Researcher: This site sets exposed leucines and a phenylalanine beside acidic and basic side chains, so a binder has to cover a greasy patch while accommodating both kinds of charge. The target is a leucine-rich repeat-containing N-terminal plant-type domain-containing protein from Hibiscus trionum, possibly just one domain of it.

Target sequence: MQLSAFLFLSTMAVCMENNDDPLFQLNDDVLGLIAFKSRIKDPFSYLDSWDEDDSSSCSWRFVRCNPFNGRVLEISLNGLGLSGKIGKGLQKLKYLKVLSLVHNDFNGSIDKLGSVRTYI

Starting minibinder, 94 residues: NPYFVVVPVTLKVGNQTFEIPVYRKKGEEDEDYEEDEEEIYLRKQTAKNLLGIYLSIGEEDRKEFIEILKEFVKSVSNIRLRMLIKKLLKYLEQ

A model of the two together, with the target as the first chain:
């Protein structure tokens, strides 16, 4: 696919736009949590408020954010009857400090979350 | 990239027909994976192409194009691409 640089520079109506155009950026915490939600089963619909159309995840049930940078700080999903795979979406949560998934039926292992305090 | 194919998608609005490249994951499994730079680039290019079409058509056709995009996005299985197209739709409708 050799056209990428040519199309990017010569054909777009907004040809002078920077790579940082906010219109084309996604909120990484929202993306990460939606990806995580997509791999799990939630028979009691506890995560229905986790909506991919939201611009922020900070009002979602079970999600707590740092009020100064707006990033997800803690996720607590305890005793909710959840099952499925703990997917790689959680790696998008770069500021996560605490992850609690106690008393659920998740399968697979969780890895590569760095210094996150994790309770499963 | 061995995990993606680029598939042309045809969009008709008014008397005009547009063909844009849209990437899809091979096998179309909803496999959770870490996104790389190429996928990020392809996602943004798809959204930029859709915006380009919107800006290139007459205002009388823009409402129809928005409805076409709303139907198109329902067929997008890639979560990241779908979320970006939905963000574009919110921008265009304001």
């Amino acid at each position: 696919m050799q056209l990428s640089a040519f199309l990017f520079l010569s054909t777009m109506a907004v040809c002078m736009e920077n790579n940082d155009d906010p219109l084309f950026q996604l909120n990484d915490d929202v993306l990460g949590l939606i990806a995580f939600k997509s791999r799990i089963k939630d028979p009691f619909s506890y995560l229905d408020s986790w909506d991919e159309d939201d611009s922020s995840s900070c009002s979602w049930r079970f999600v707590r954010c740092n009020p100064f940078n707006g990033r997800v700080l803690e996720i607590s999903l305890n005793g909710l009857g959840l099952s499925g795979k703990i997917g790689k979406g959680l790696q998008k949560l770069k500021y996560l400090k605490v992850l609690s998934l106690v008393h659920n039926d998740f399968n697979g292992s969780i890895d590569k979350l760095g210094s996150v305090r994790t309770y499963i | 990239n061995p995990y993606f194919v680029v598939v042309p998608v045809t969009l008709k609005v008014g008397n005009q027909t547009f063909e844009i490249p849209v990437y899809r994951k091979k096998g179309e499994e909803d496999e959770d994976y870490e996104e790389d730079e190429e996928e990020i680039y392809l996602r943004k290019q798809t959204a930029k192409n859709l915006l380009g079409i919107y800006l290139s058509i007459g205002e009388e056709d823009r409402k129809e194009f928005i409805e076409i995009l709303k139907e198109f996005v329902k067929s997008v299985s890639n979560i990241r691409l779908r979320m970006l197209i939905k963000k574009l739709l919110k921008y265009l409708e304001q």

Modeller: Every structure and binding outcome here is computed, and none is measured. Each variant carries one mutation in the binder and is compared with the parent, the best design so far.

Researcher: What does isoleucine in place of Leu84, in helix 3, do?

Modeller: It is predicted to be harmless, with no real gain, so the parent stays. Either side chain rests against the target's Phe24 and Leu26, which suggests some tolerance of hydrophobic shape here.

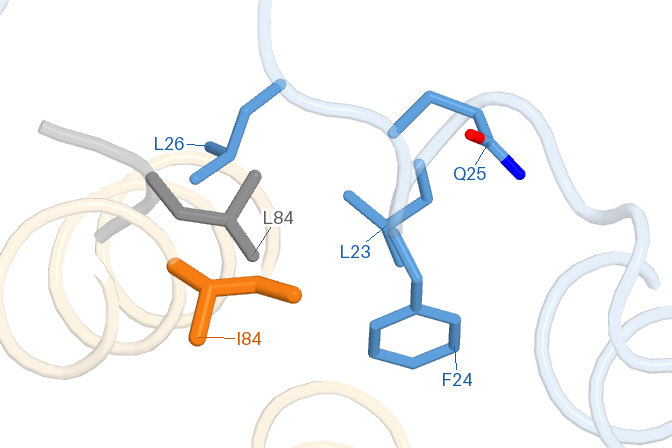
Isoleucine in place of Leu84 near target Phe24 and Leu26, with the old side chain gray, the new one orange and target residues blue. The close-ups each come from a single predicted structure, whose polar contacts are dashed; some don't hold up in repeat predictions, and the text doesn't count them.

Researcher: And tyrosine in place of Lys86, in the same helix?

Modeller: That variant is predicted to bind more weakly. Lysine forms salt bridges with the target's Glu52 and Asp53, whereas tyrosine only leans on Asp53, in a shifted pose. The acidic pair probably needs a positive partner.

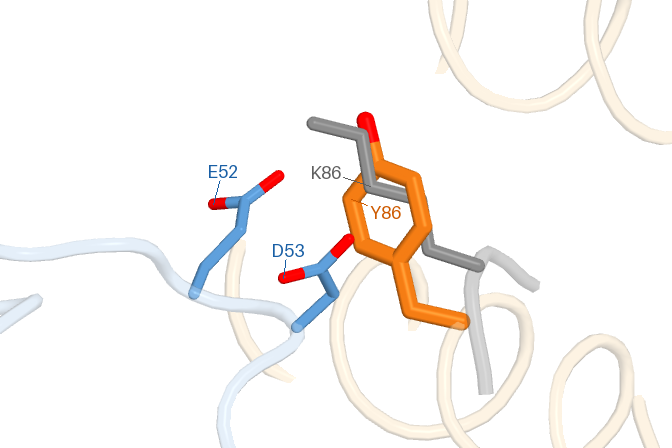
Tyrosine in place of Lys86, with target Glu52 and Asp53.

Researcher: What about arginine in place of Lys90, one turn along?

Modeller: It is predicted to boost binding and becomes the parent. Lysine hydrogen-bonds to the backbone of target Asp53, while arginine lies against that residue and forms a salt bridge, perhaps helped by its longer reach and broad guanidinium group. Binder Asp30 also gains a salt bridge with target Arg39.

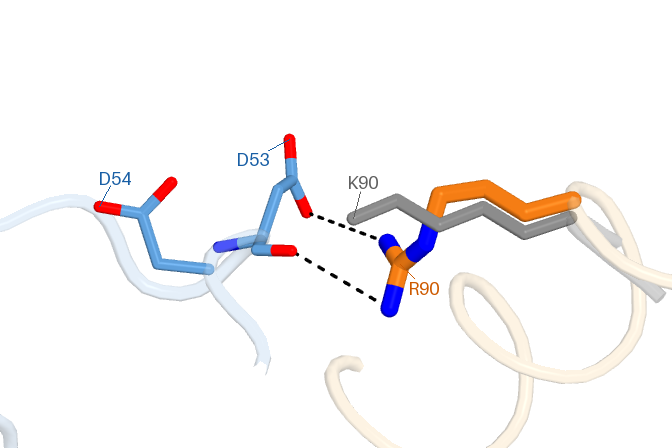
Arginine in place of Lys90, with target Asp53 and Asp54.

Researcher: How does proline in place of Asp30, in a loop, fare?

Modeller: It is predicted to be very harmful. Aspartate pairs with target Arg39, but proline makes no lasting contact, and binder Asp32 loses Arg39 too. Both the missing charge and proline's constrained backbone could contribute.

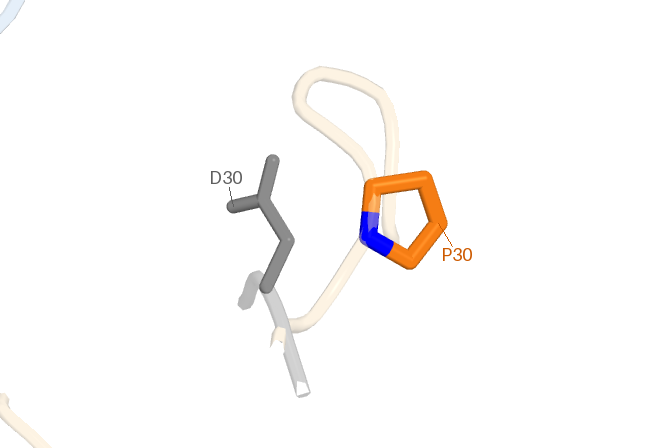
Proline in place of Asp30, with the old binder overlaid on the new pose and no target residue near enough to draw.

Researcher: Methionine in place of Lys48, in helix 1?

Modeller: The variant is predicted to bind much more weakly. Lysine hydrogen-bonds to target Asn19 and lies against Phe24. Methionine cannot donate that bond, and it settles on target Met12 and Met16 as the binder moves.

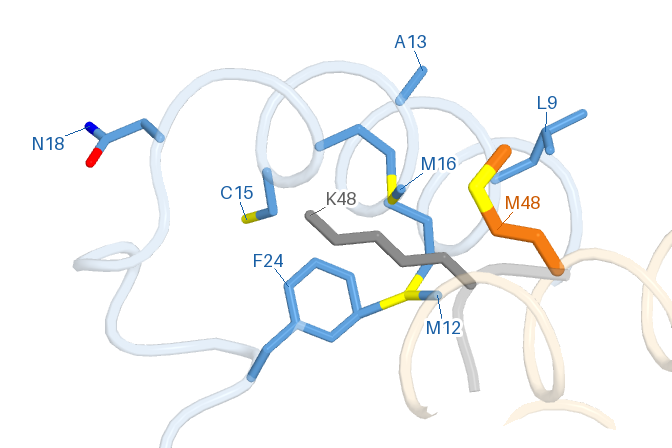
Methionine in place of Lys48, with target Met12, Met16 and Phe24.

Researcher: What comes of isoleucine in place of Leu51, also in helix 1?

Modeller: This is predicted to diminish binding sharply. Leucine only grazes the target's Leu23 and Phe24. Isoleucine meets target Leu9 and Met12 in an altered pose, and binder Glu35 loses its salt bridge with target Lys92. New hydrophobic contacts do not necessarily repay what is lost elsewhere.

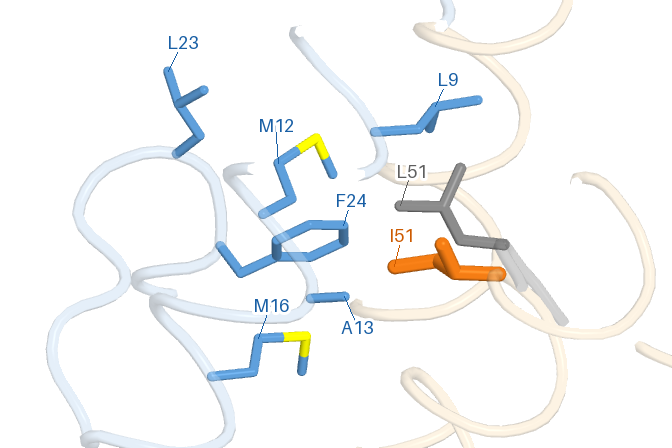
Isoleucine in place of Leu51, with target Leu9, Met12, Leu23 and Phe24.

Researcher: Back in the loop, how about glutamine in place of Asp32?

Modeller: It is predicted to be very harmful. Aspartate forms a salt bridge with target Arg39, touches Gly87 and hydrogen-bonds to the backbone of Lys88. The longer, neutral glutamine keeps none of this, and the pose changes.

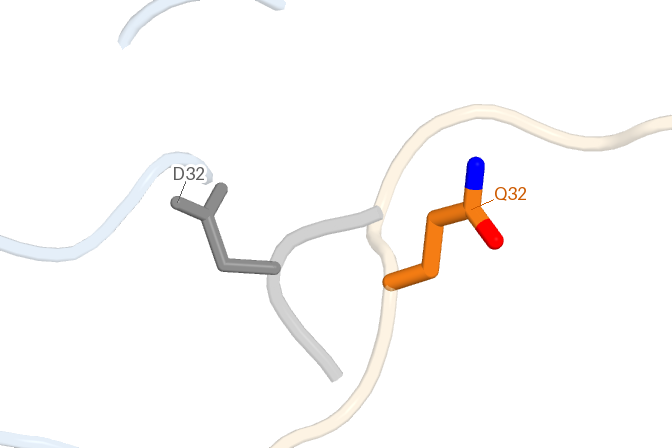
Glutamine in place of Asp32, with the old binder overlaid on the new pose and no target residue near enough to draw.

Researcher: And asparagine in place of Asp32?

Modeller: This variant is also predicted to bind far more weakly. Asparagine just brushes target Lys88, and the binder shifts. Since it is almost the size of aspartate, the lost charge is the likely cause.

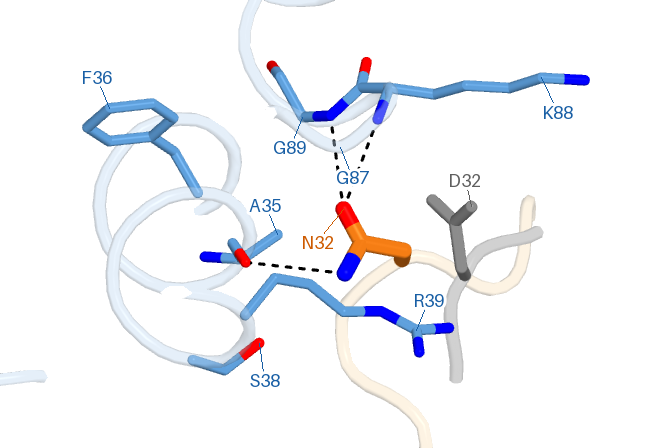
Asparagine in place of Asp32, with target Arg39, Gly87 and Lys88.

Researcher: What does leucine in place of Lys48 do?

Modeller: It is predicted to diminish binding greatly. Leucine keeps target Phe24 and adds Met12 and Met16, but the hydrogen bond to Asn19 goes and the pose moves. Hydrophobic contact alone seems a poor substitute.

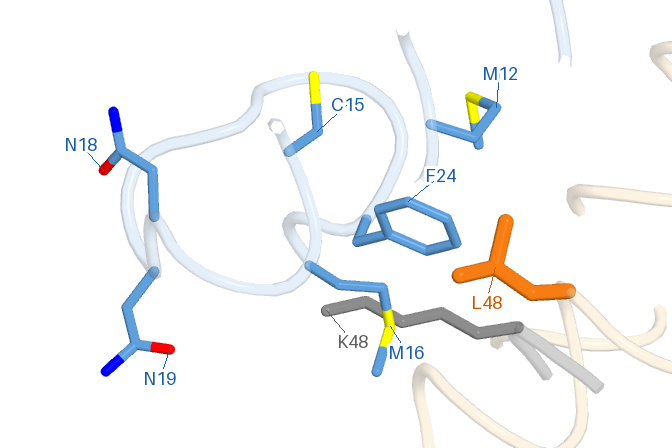
Leucine in place of Lys48, with target Met12, Met16, Asn19 and Phe24.

Researcher: Lysine in place of Arg82, in helix 3?

Modeller: Much weaker binding is predicted. Arginine forms a salt bridge with target Glu52, which lysine scarcely reaches in a shifted pose. The charge is unchanged, so arginine's length or hydrogen-bonding geometry probably matters.

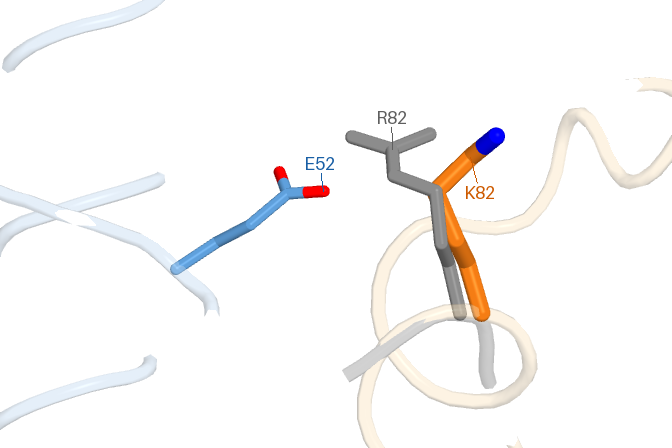
Lysine in place of Arg82, with target Glu52.

Researcher: How about asparagine in place of Lys48?

Modeller: That is predicted to be very harmful. The pose shifts, and asparagine only skims the target's Met16, Asn18 and Phe24. All three replacements lose the bond to Asn19, so this parent seems to depend on a long side chain with a hydrogen-bond donor at its tip.

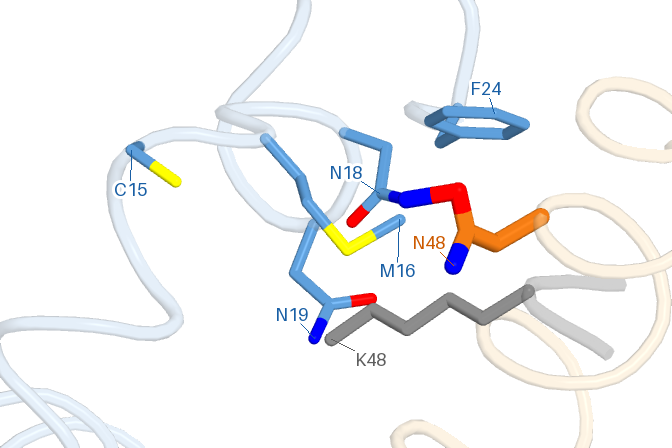
Asparagine in place of Lys48, with target Met16, Asn18, Asn19 and Phe24.

Researcher: And tyrosine in place of Asp32?

Modeller: The variant is predicted to bind much more weakly. The ring lies against target Ala35, Lys88, Gly89 and Lys92, but the binder moves and the salt bridge to Arg39 is gone. As with the two amides, a neutral side chain apparently cannot do aspartate's job.

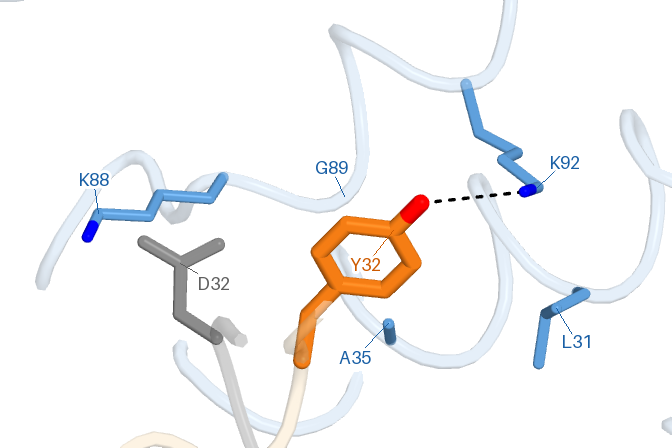
Tyrosine in place of Asp32, with the old binder overlaid on the new pose, near target Ala35, Lys88 and Lys92.

Researcher: What about phenylalanine in place of Arg82?

Modeller: It is predicted to diminish binding severely. No reliable pose emerges, so its contacts cannot be described, though phenylalanine has no charge to replace the salt bridge with target Glu52.

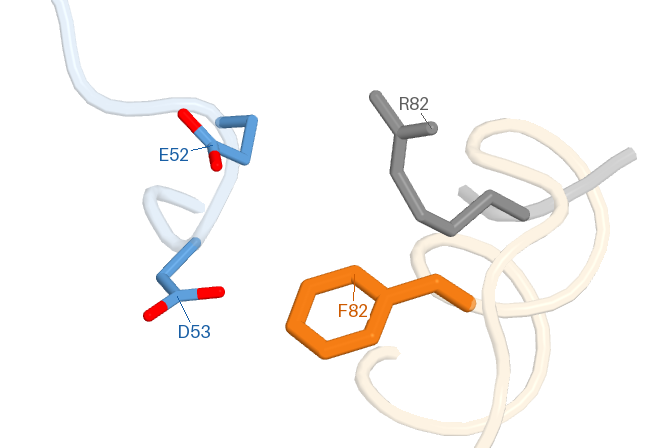
Phenylalanine in place of Arg82, with target Glu52 and Asp53.

Researcher: Aspartate in place of Lys86?

Modeller: This mutation is predicted to be very harmful. Both salt bridges to target Glu52 and Asp53 disappear, and aspartate finds no stable partner in the shifted pose. Tyrosine removes the attraction, and aspartate probably adds repulsion, which would fit the larger penalty.

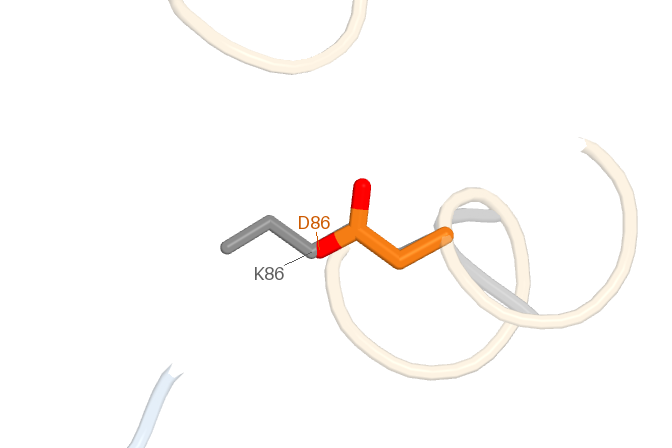
Aspartate in place of Lys86, with the old binder overlaid on the new pose and no target residue near enough to draw.

Researcher: How does histidine in place of Met83, in helix 3, fare?

Modeller: It is predicted to bind far more weakly. Methionine nestles among the target's Leu26, Val30, Leu31 and Ile34, beside Glu52. Histidine gains a hydrogen bond to the Glu52 backbone but loses Val30 and Ile34 as the pose changes. A rigid, polar ring probably fills this greasy spot less well than a flexible chain.

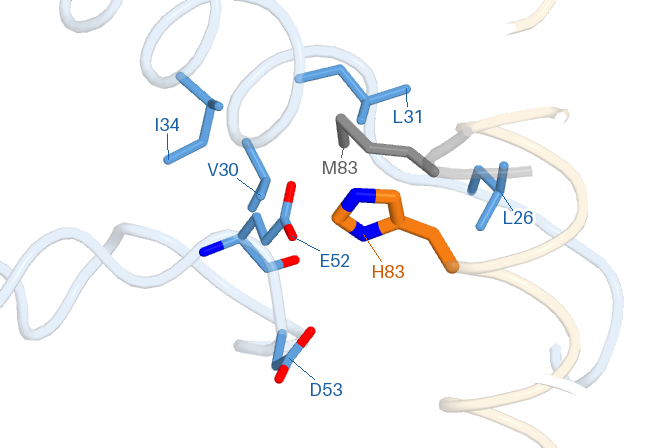
Histidine in place of Met83, with target Leu26, Val30, Leu31, Ile34 and Glu52.

Researcher: And asparagine in place of Arg82?

Modeller: A large loss of binding is predicted. Short and neutral, asparagine gives up target Glu52 and holds nothing else. Of the side chains tried here, only arginine makes that salt bridge.

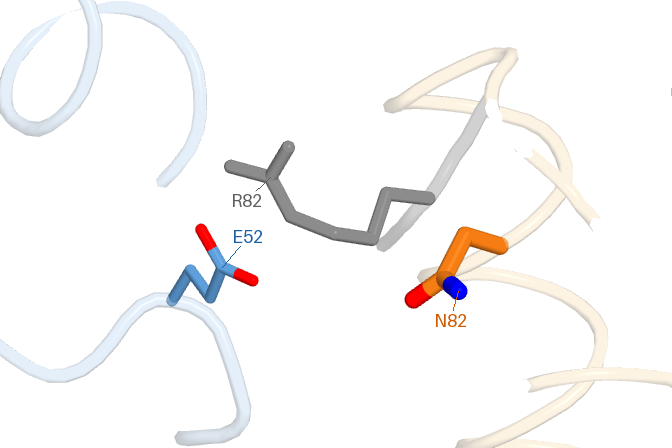
Asparagine in place of Arg82, with target Glu52.

Researcher: What does tyrosine in place of Leu51 do?

Modeller: It is predicted to bind much more tightly and becomes the parent. Tyrosine sits firmly against target Leu23 and Phe24, which leucine only grazes. A large ring plausibly spans a gap that neither leucine nor isoleucine fills. The pose also shifts: binder Asp30 and Asp32 lose their salt bridges with target Arg39, Asp30 makes a backbone hydrogen bond to it instead, and binder Glu31 pairs with target Lys85. The gain may therefore extend beyond the ring.

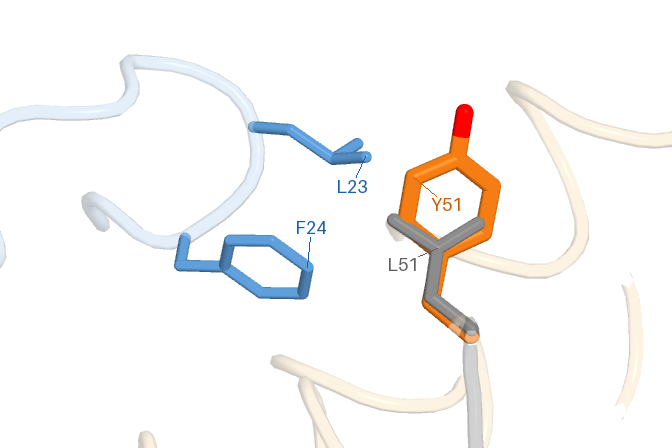
Tyrosine in place of Leu51, with the old binder overlaid on the new pose, near target Leu23 and Phe24.

Researcher: Leucine in place of Phe18, in strand 2?

Modeller: That is predicted to diminish binding. Phenylalanine has no consistent contact with the target, and leucine merely brushes its Ser4 in a shifted pose. The contacts do not explain the loss.

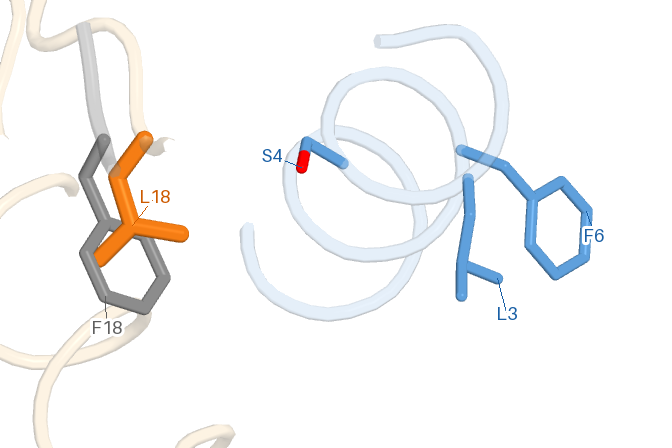
Leucine in place of Phe18, with target Leu3, Ser4 and Phe6.

Researcher: And tyrosine in place of Phe18?

Modeller: It is predicted to bind more weakly too. The pose moves, yet neither ring steadily touches the target. Phenylalanine may support the binder's own fold, but that is conjecture.

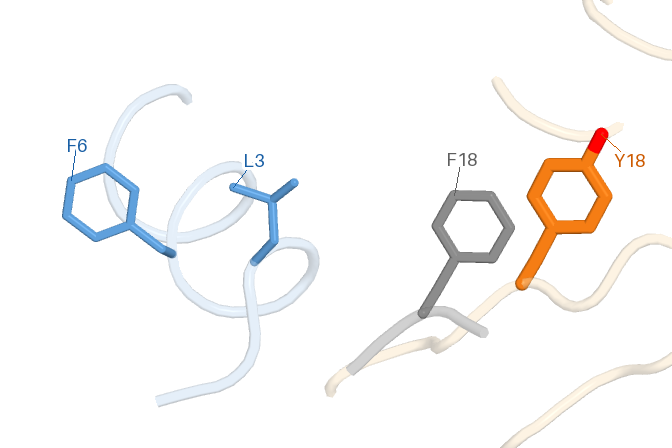
Tyrosine in place of Phe18, with target Leu3 and Phe6.

Researcher: Which design is best overall?

Modeller: The one with arginine in place of Lys90 and tyrosine in place of Leu51. It is predicted to bind much more tightly than the starting design, with a confidently modelled interface.

Final sequence: NPYFVVVPVTLKVGNQTFEIPVYRKKGEEDEDYEEDEEEIYLRKQTAKNLYGIYLSIGEEDRKEFIEILKEFVKSVSNIRLRMLIKKLLRYLEQ

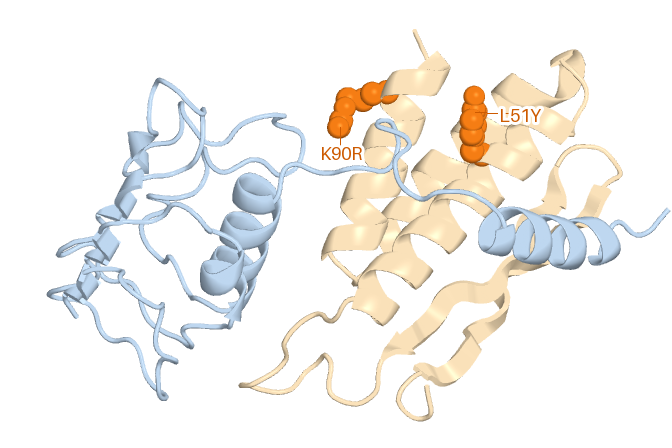
The final complex, with the target pale blue, the binder pale orange and the changed side chains as orange spheres.

Researcher: So what does this target want from a binder?

Modeller: The predictions favor a hydrophobic center with matched charges around it. On the binder, that means an aromatic Tyr51 against target Leu23 and Phe24, a flexible Met83 against Leu26, Val30 and Leu31, and leucine or isoleucine at position 84. The target's Glu52 and Asp53 call for long, positive side chains: Arg82, Lys86 and Arg90. Binder Lys48 is best kept beside target Phe24, as is the acidic loop, whose Glu31 and Glu35 meet target Lys85 and Lys92 in the final pose.

The predictions disfavor neutral or acidic residues facing the acidic pair, even lysine at position 82, and histidine at 83 or isoleucine at 51. They also argue against replacing Phe18 or removing the charge of Asp30 or Asp32, although the evidence for those aspartates comes from the pose before Tyr51.